# Side-chain swaps in a minibinder against phosphatase NudJ

The starting design is a helical minibinder of 94 residues, modelled against the phosphatase NudJ.

Target sequence: MFKPHVTVACVVQAEGHFLVVEEEINHRRLWNQPAGHLEADETLIQAAQRELFEETGIRATPQSFLQLHQWIAPDNTPFLRFCFTLDLPERLPTTPHDSDIACCHWLKPEVILQADCLRSPLVAASLVCYQRGQRYPLSLLEAFNWPFPDPA

Starting binder sequence: SAEEAEARRESFVARLNEAIDEYRRTGDPLDYFRVLNLALKLHIFGTTLAEVRQIILDIYRSKGYDMDEGERLIDNALTQVAGLLGEEYTEEDR

A model of the two together, with the target as the first chain:
């Protein structure tokens, strides 16, 4: 049975700056949006909220859906990446709670787009999609629990 | 400015040249990923897909590399660059 990895990510904007997380992978410091795997017993939106808090300390709910990327990582691992957006009125301080996250940065988009340290091309692509105004309502991503609500 | 934009483009082209050499030397998918990322950056900053195609072919030609290999690399890379941005790599770009 084919079982791709399911991940969530969030393009977080405040005051014309975008939030990146810096993680050490194979002795390299790499930048990504706040992101991580979908876990059991949560929705995609709940996963995005959880990863945002775990990696940055920010408690917030994504406001829209941006893009689904189906992709194959260099080690041939298949992924589905659900990327959301969040606009905050101001740049909040960050406190990573995940030991894998070295720090967070609020950066101008041109700094991110020119960097050599992006985790993947999806980081830049997601930011460009955001800049183009791409937004889908969260209702596009509907979740059902079986059995359907409250049979009695 | 126009001068800053051209300097940035030249920097990406120089880095793309190096990334192509590394990928040819190693065959490592991670090195291909770097080629793809630099092609994407060129396009994000205003170089058309057709122009990125020509840049990579010129690199292959100037180094005496196999041009059929160059065409396969670029067609794969630009199809992915376009797809990442919700665009299409078309016959007009070739």
């Amino acid at each position: 049975m084919f079982k791709p990895h399911v991940t969530v990510a969030c393009v977080v904007q405040a005051e014309g700056h975008f939030l990146v997380v810096e993680e050490e992978i194979n002795h390299r410091r790499l930048w990504n949006q706040p992101a991580g795997h979908l876990e059991a017993d949560e929705t995609l939106i709940q996963a995005a909220q959880r990863e945002l808090f775990e990696e940055t300390g920010i408690r917030a709910t994504p406001q829209s859906f941006l893009q689904l990327h189906q992709w194959i990582a260099p080690d041939n691992t298949p992924f589905l990446r659900f990327c959301f957006t969040l606009d905050l009125p101001e740049r909040l301080p960050t406190t990573p709670h995940d030991s894998d996250i070295a720090c967070c940065h609020w950066l101008k988009p041109e700094v991110i787009l020119q960097a050599d340290c992006l985790r993947s091309p999806l980081v830049a692509a997601s930011l460009v999609c955001y800049q183009r105004g791409q937004r889908y309502p969260l209702s596009l991503l509907e979740a059902f629990n079986w059995p359907f609500p409250d049979p009695a | 400015s126009a001068e800053e934009a051209e300097a940035r483009r030249e920097s990406f082209v120089a880095r793309l040249n190096e990334a192509i050499d590394e990928y040819r030397r190693t065959g490592d998918p991670l090195d291909y990923f770097r080629v793809l990322n630099l092609a994407l950056k060129l396009h994000i900053f205003g170089t058309t897909l057709a122009e990125v195609r020509q840049i990579i072919l010129d690199i292959y030609r100037s180094k005496g590399y196999d041009m059929d290999e160059g065409e396969r690399l670029i067609d794969n890379a630009l199809t992915q660059v376009a797809g990442l941005l919700g665009e299409e790599y078309t016959e007009e770009d070739r």

Binder helix 2 supplies much of the interface. Its P29, L30 and F33 rest on target P74, while F33, L36, N37 and L40 gather around target P121. Further along, K41, I44 and F45 meet target residues 113–116 and V128. Helix 1 reaches target Q114 and D116, and the end of helix 4, with the loop after it, meets target H69, L122, A125, V128 and R132.

All structures and binding outcomes here are computed predictions, with no affinity measurements behind them. Each round applies one or more swaps to the baseline, the best design so far, and is compared with it. Swaps always refer to binder residues.

## 1. F12Y, I44L, E87W

In the baseline, F12 packs against target Q114, I44 lies against target L113 and V128, and E87 forms a salt bridge with target R132.

The combination is disfavored by the calculation and is dropped. Y12 only grazes the target, L44 keeps V128 but loses L113, and W87 finds no lasting partner. Weaker packing and the missing charge pair could both contribute, though their effects cannot be separated.

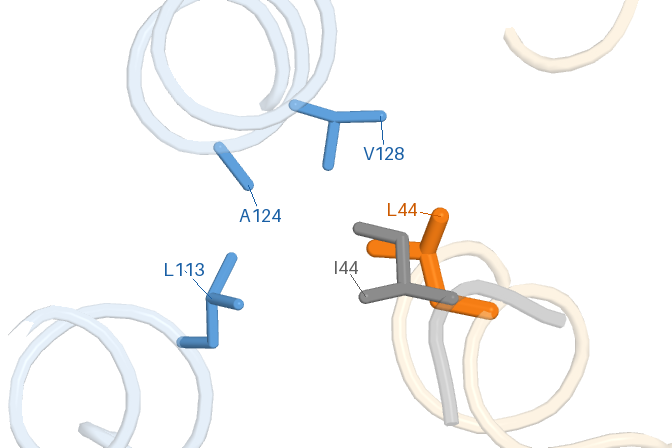
I44L is shown near target L113, A124 and V128, with the old side chain in gray, the new one in orange and target residues in blue. In every panel, a dashed line is a polar contact in that particular model; only those that persist from model to model count as bonds in the text.

## 2. L40D

L40, in helix 2, packs against P121 in a target helix.

Computed binding goes down, and the model cannot place the variant with confidence. The likely reason is that a carboxylate pays to shed its water beside a nonpolar proline ring and receives no hydrogen bond in return. L40 stays.

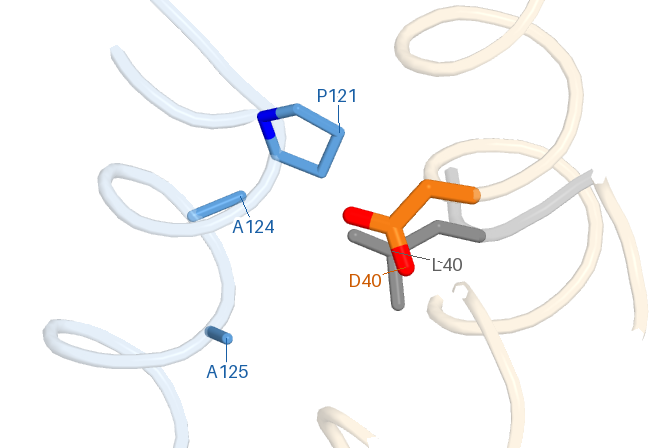
L40D is shown with target P121, A124 and A125.

## 3. I44G, L85P, E87D

I44 contacts target L113 and V128, and E87 pairs with target R132. L85 packs on target A125 and V128 while its backbone hydrogen-bonds to R132.

The result is a large predicted loss, with no reliable binding geometry, and the baseline stands. Glycine removes a hydrophobic side chain, proline can distort the end of helix 4, and aspartate shortens the acid's reach. Any of these could be responsible.

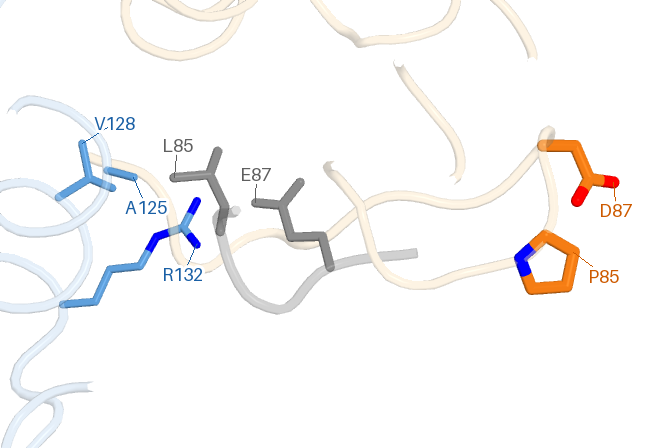
L85P and E87D are shown near target A125, V128 and R132, with the variant laid onto the baseline pose.

## 4. F12M, N37E, L40G

F12 rests on target Q114, while N37 and L40 both touch target P121.

This variant underperforms in silico and is set aside. M12 and G40 make no steady contact, and E37 merely brushes target A115. Binder F33 also loses P121, so much of the cover over that proline disappears. As in round 2, the result is consistent with a need for nonpolar bulk at position 40, although here other swaps are involved.

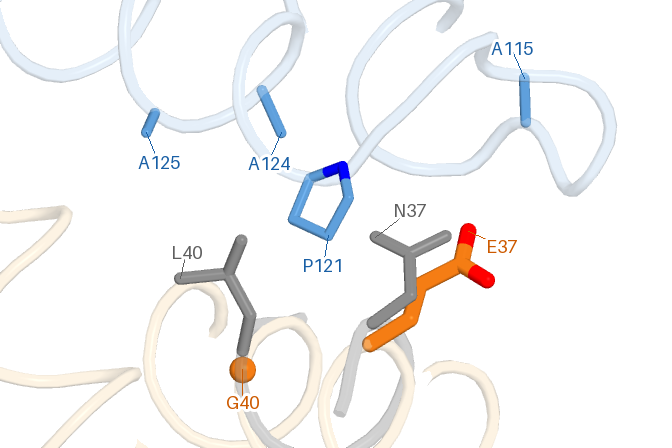
N37E and L40G are shown with target A115, P121, A124 and A125.

## 5. F45L, L84F, L85Q

F45 packs on target L113 and Q114. L84 touches target L122 and L85 touches target A125 and V128, and their backbones hydrogen-bond to target H69 and R132, respectively.

The swaps are predicted to destabilize the complex severely, and none is kept. The pose is too uncertain for new contacts to be read. A polar glutamine facing alanine and valine is one plausible cost, alongside the size changes at positions 45 and 84.

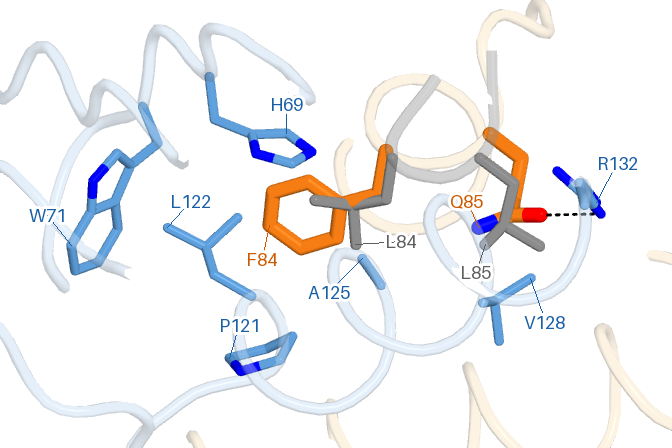
L84F and L85Q are shown with target H69, W71, P121, L122, A125, V128 and R132.

## 6. R8E, F45D

R8 and F45 both pack against target Q114, and F45 also reaches target L113.

Computed binding is essentially unchanged, so the baseline is retained. The binder shifts on the target: E8 hydrogen-bonds to Q114, D45 has no stable contact, and binder K41 loses its bonds to target A115 and D116. New polar links, including a salt bridge from binder D28 to target R28, may offset those losses.

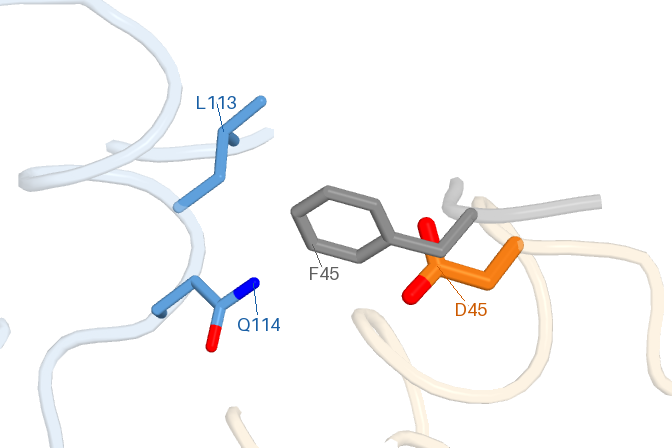
F45D is shown beside target L113 and Q114.

## 7. F12H, E87K

F12 lies against target Q114, and E87 is the acidic partner of target R132.

The pair gives a predicted loss and no dependable pose, and is discarded. Lysine puts a positive charge near an arginine, which may be repulsive, and histidine offers a smaller, more polar ring. Round 1 changed both positions too, so neither round shows which matters more.

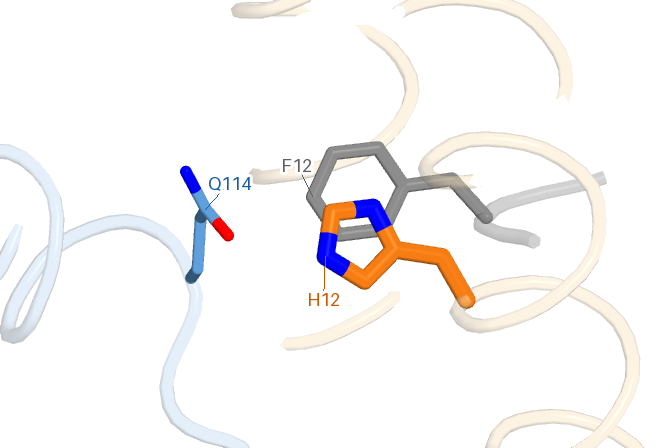
F12H is shown beside target Q114.

## 8. L84S

L84 packs against target L122 and hydrogen-bonds through its backbone to target H69.

The calculation rates the variant about level with the baseline, and L84 stays. S84 gives up the packing but preserves the backbone bond, while several contacts elsewhere rearrange. The leucine side chain therefore appears dispensable in this setting, perhaps because the main chain makes the more useful interaction.

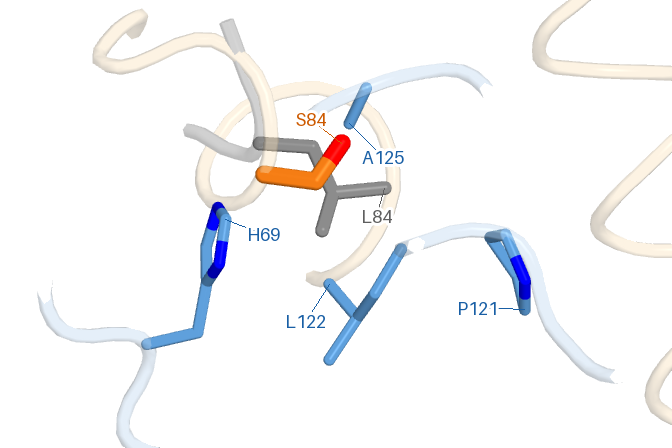
L84S is shown with target H69, P121, L122 and A125.

## 9. R8K, F33K, E87Q

R8 touches target Q114, F33 packs on target W71, P74 and P121, and E87 forms its salt bridge with target R132.

Together, the swaps lower computed binding and leave the placement uncertain, so they are not carried forward. R8K is chemically conservative, whereas F33K adds a charge among target rings and E87Q neutralizes the acid. The latter swaps are the more obvious suspects, but neither is isolated.

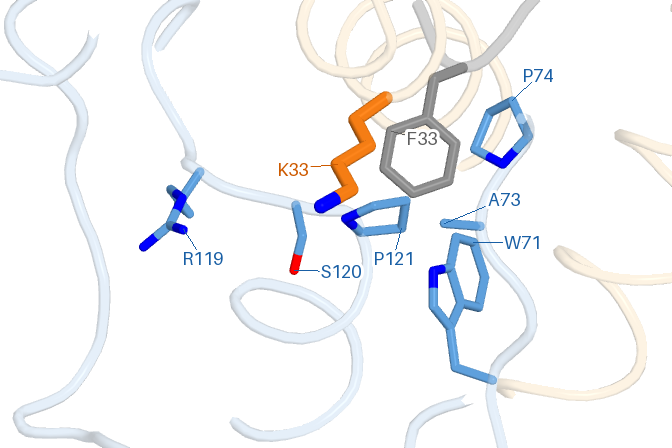
F33K is shown with target W71, A73, P74, R119, S120 and P121.

## 10. R8S, K41W

R8 packs on target Q114. K41 hydrogen-bonds to the backbone of target A115 and forms a salt bridge with target D116.

The baseline outperforms this variant in silico and remains in place. S8 hardly reaches Q114, and W41 trades the polar bonds for packing on target L113. Binder I44 loses L113 and binder F45 loses Q114, suggesting that the bulky indole disturbs its neighbors.

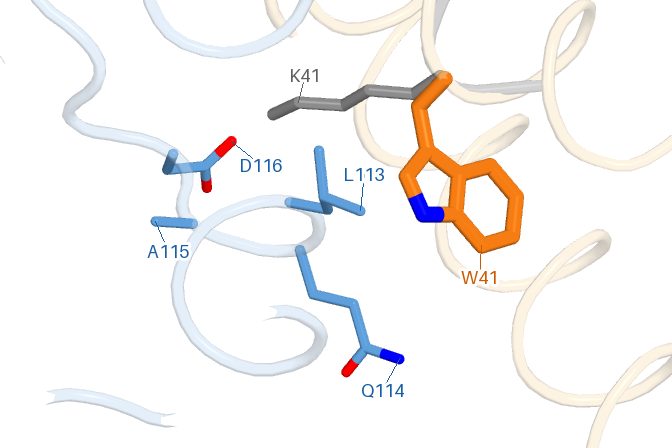
K41W is shown with target L113, Q114, A115 and D116.

## 11. F33R

F33 sits in helix 2, against target W71, P74 and P121.

There is no appreciable predicted gain or loss, and the swap is not adopted. R33 keeps only P74, while binder R15 gains a hydrogen bond to the backbone of target Q114 amid other rearrangements. An aromatic ring seems unnecessary here, and a positive charge can apparently be accommodated, which cautions against blaming F33K alone for round 9.

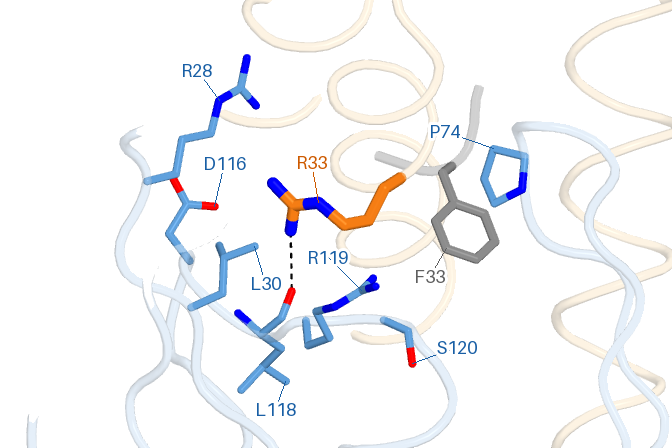
F33R is shown with target R28, L30, P74, D116, L118, R119 and S120.

## 12. F33N

A short amide now replaces the same phenylalanine that contacts target W71, P74 and P121.

The swap is strongly favored by the calculation and becomes the new baseline. N33 still packs on P74 and adds a hydrogen bond to the backbone of target R119. Elsewhere, binder R15 bonds to the backbone of target Q114 and binder D28 pairs with target R28, while binder K41 loses its salt bridge and binder I44 loses target L113.

Those surrounding changes also occur in rounds without a predicted gain, so the R119 bond is the likeliest explanation. Asparagine seems to have the length and polarity to engage this loop's main chain, which neither phenylalanine nor arginine does.

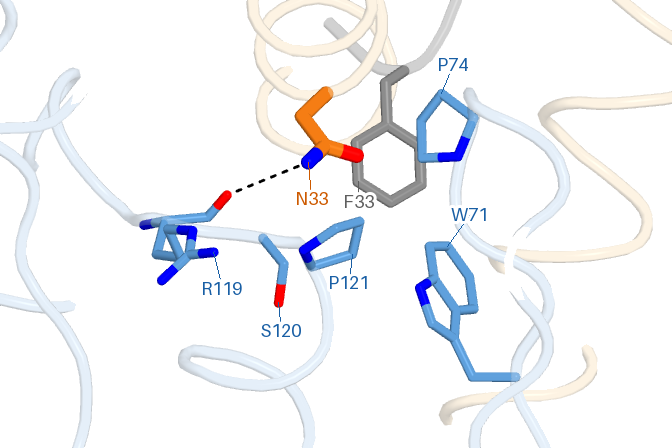
F33N is shown with target W71, P74, R119, S120 and P121.

## 13. N37F, I44E, L84I

In the new baseline, N37 hydrogen-bonds to the backbone of target L118, and I44 packs on target V128. L84 touches target H69, P121 and L122 and keeps its backbone bond to H69.

Computed binding falls sharply, no trustworthy pose emerges, and the swaps are dropped. Phenylalanine cannot make the amide's hydrogen bond, glutamate brings charge to a hydrophobic contact, and isoleucine branches closer to the backbone. The contribution of each is unresolved.

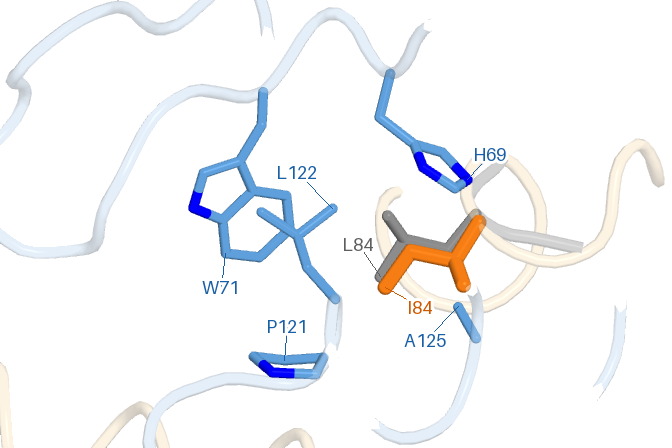
L84I is shown near target H69, W71, P121, L122 and A125, with the variant laid onto the baseline pose.

## 14. L38N, T48S

L38 in helix 2 only skims target D116, and T48, in a loop, has no persistent target contact.

The pair is predicted to stabilize the complex, and both swaps enter the baseline. N38 hydrogen-bonds to D116, and binder R34 now packs against the same aspartate. S48 remains off the interface. An amide donor plausibly suits the carboxylate better than leucine does, although a contribution from T48S cannot be excluded.

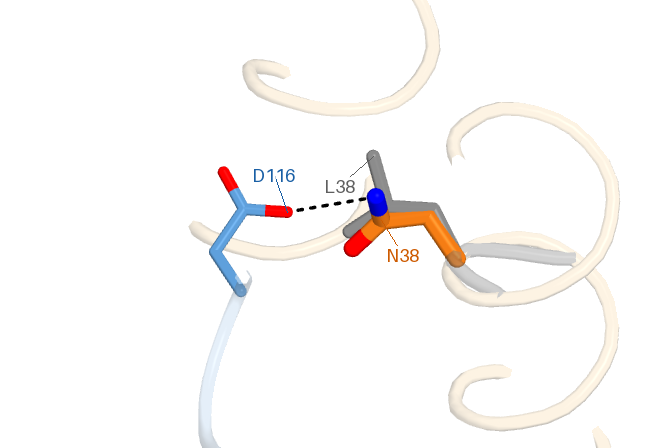
L38N is shown beside target D116.

## 15. R8G, N37I, Q80D

R8 rests on target Q114, N37 bonds to the backbone of target L118, and Q80 in helix 4 lightly touches target W71 and I72.

A large predicted loss follows, leaving the baseline as it was. G8 and D80 make no lasting contact, and I37 packs on target L118, S120 and P121 without the hydrogen bond. Binder R15 also loses its salt bridge to target D116, and binder F45 loses target Q114. Together with round 13, this suggests that nonpolar bulk is a poor substitute for N37, though neither round tests that alone.

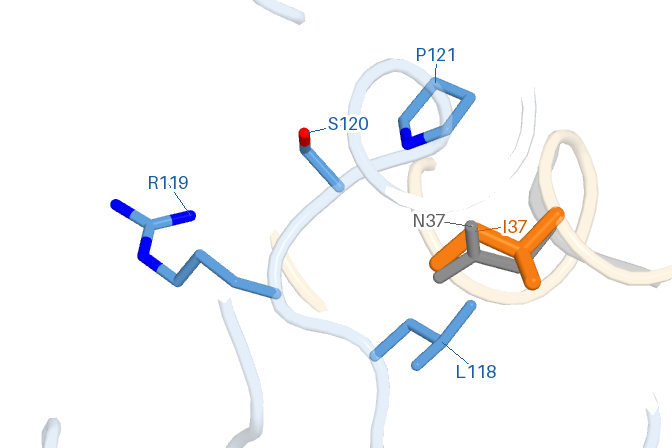
N37I is shown with target L118, R119, S120 and P121.

## 16. R8K, L85I

R8 packs on target Q114. L85 contacts target A125 and V128, with a backbone hydrogen bond to target R132.

Predicted binding holds steady, and the baseline keeps R8 and L85. K8 and I85 reproduce the earlier contacts, probably because each preserves the character of the residue it replaces. This contrasts with the proline and glutamine tried at position 85, both in combinations that were heavily disfavored.

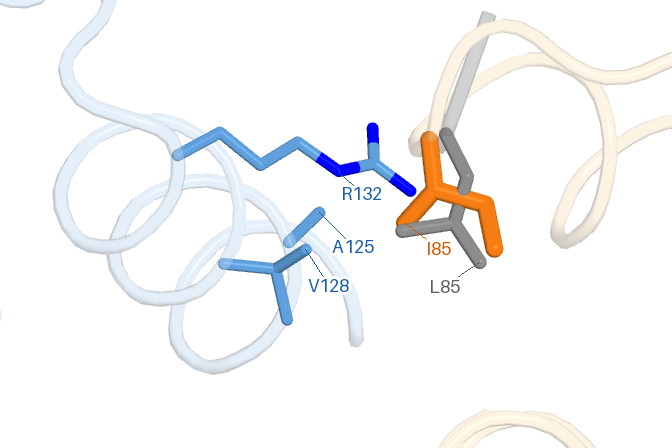
L85I is shown with target A125, V128 and R132.

## 17. L30Q, K41Q, D75E

Binder L30 now packs on target R28 and L30. K41 lies against target L113 and L118 and hydrogen-bonds to the backbone of target A115. Binder D75, in helix 4, has no steady target contact.

Computed binding goes up, and all three swaps are carried forward. Q30 retains the packing and adds hydrogen bonds to target R119, including its backbone. Q41 bonds to the backbones of L113 and A115, binder R15 also gains a bond to the A115 backbone, and E75 remains unengaged. The glutamines probably help by satisfying exposed polar groups, but no single swap can be credited.

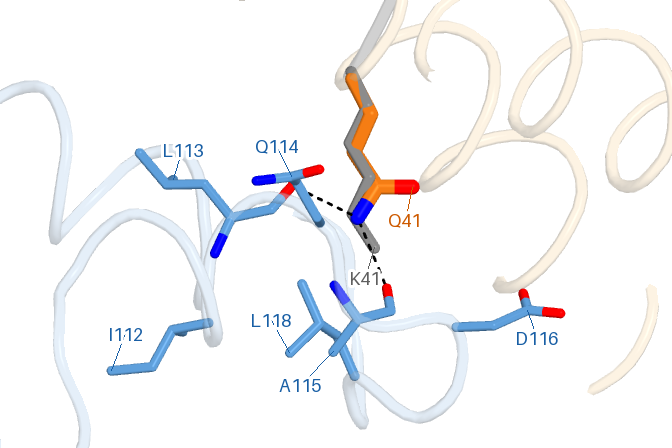
K41Q is shown with target I112, L113, Q114, A115, D116 and L118.

## 18. Y32F

Y32 in helix 2 packs against target P74.

The calculation shows no clear preference, so Y32 is retained. F32 makes the same contact, suggesting that the ring does the packing and the hydroxyl adds little.

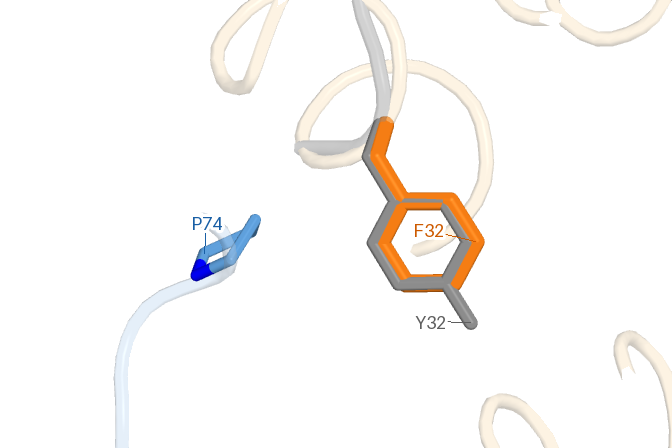
Y32F is shown beside target P74.

## The final design

The best design is the baseline from round 17, carrying L30Q, F33N, L38N, K41Q, T48S and D75E. It far outperforms the starting design in silico, and its interface is predicted with confidence.

Final binder sequence: SAEEAEARRESFVARLNEAIDEYRRTGDPQDYNRVLNNALQLHIFGTSLAEVRQIILDIYRSKGYDMDEGERLIENALTQVAGLLGEEYTEEDR

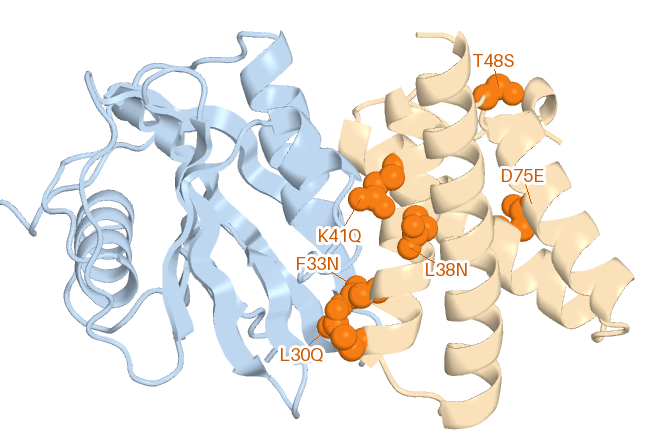
The whole final complex is shown with the target in pale blue, the binder in pale orange and the side chains that differ from the start as orange spheres.

## What NudJ wants from a binder

The predictions favor neutral amides along binder helix 2, facing target residues 113–119. Binder Q30 and N33 engage target R119, N37 meets the target L118 backbone, N38 bonds to target D116, and Q41 reaches the backbones of target L113 and A115. F33N has the firmest support, since it gives a large predicted gain alone. Complementary charges flank this strip: binder R15 and R34 pair with target D116, and binder D28 and D31 with target R28.

Nonpolar packing completes the modelled interface, with binder P29 and a ring at position 32 on target P74, binder L36 and L40 on target P121, I44 on target V128, and leucine or isoleucine at binder position 85 on target A125 and V128. Binder positions 8, 45 and 84 each accept a very different side chain in at least one variant.

The calculations argue most directly against aspartate at binder position 40. With less certainty, because the swaps come in groups, they disfavor replacing F12 or N37, putting tryptophan at 41, glycine or glutamate at 44, or proline or glutamine at 85. Combinations that replace binder E87 are also disfavored, although its salt bridge is not among the final contacts.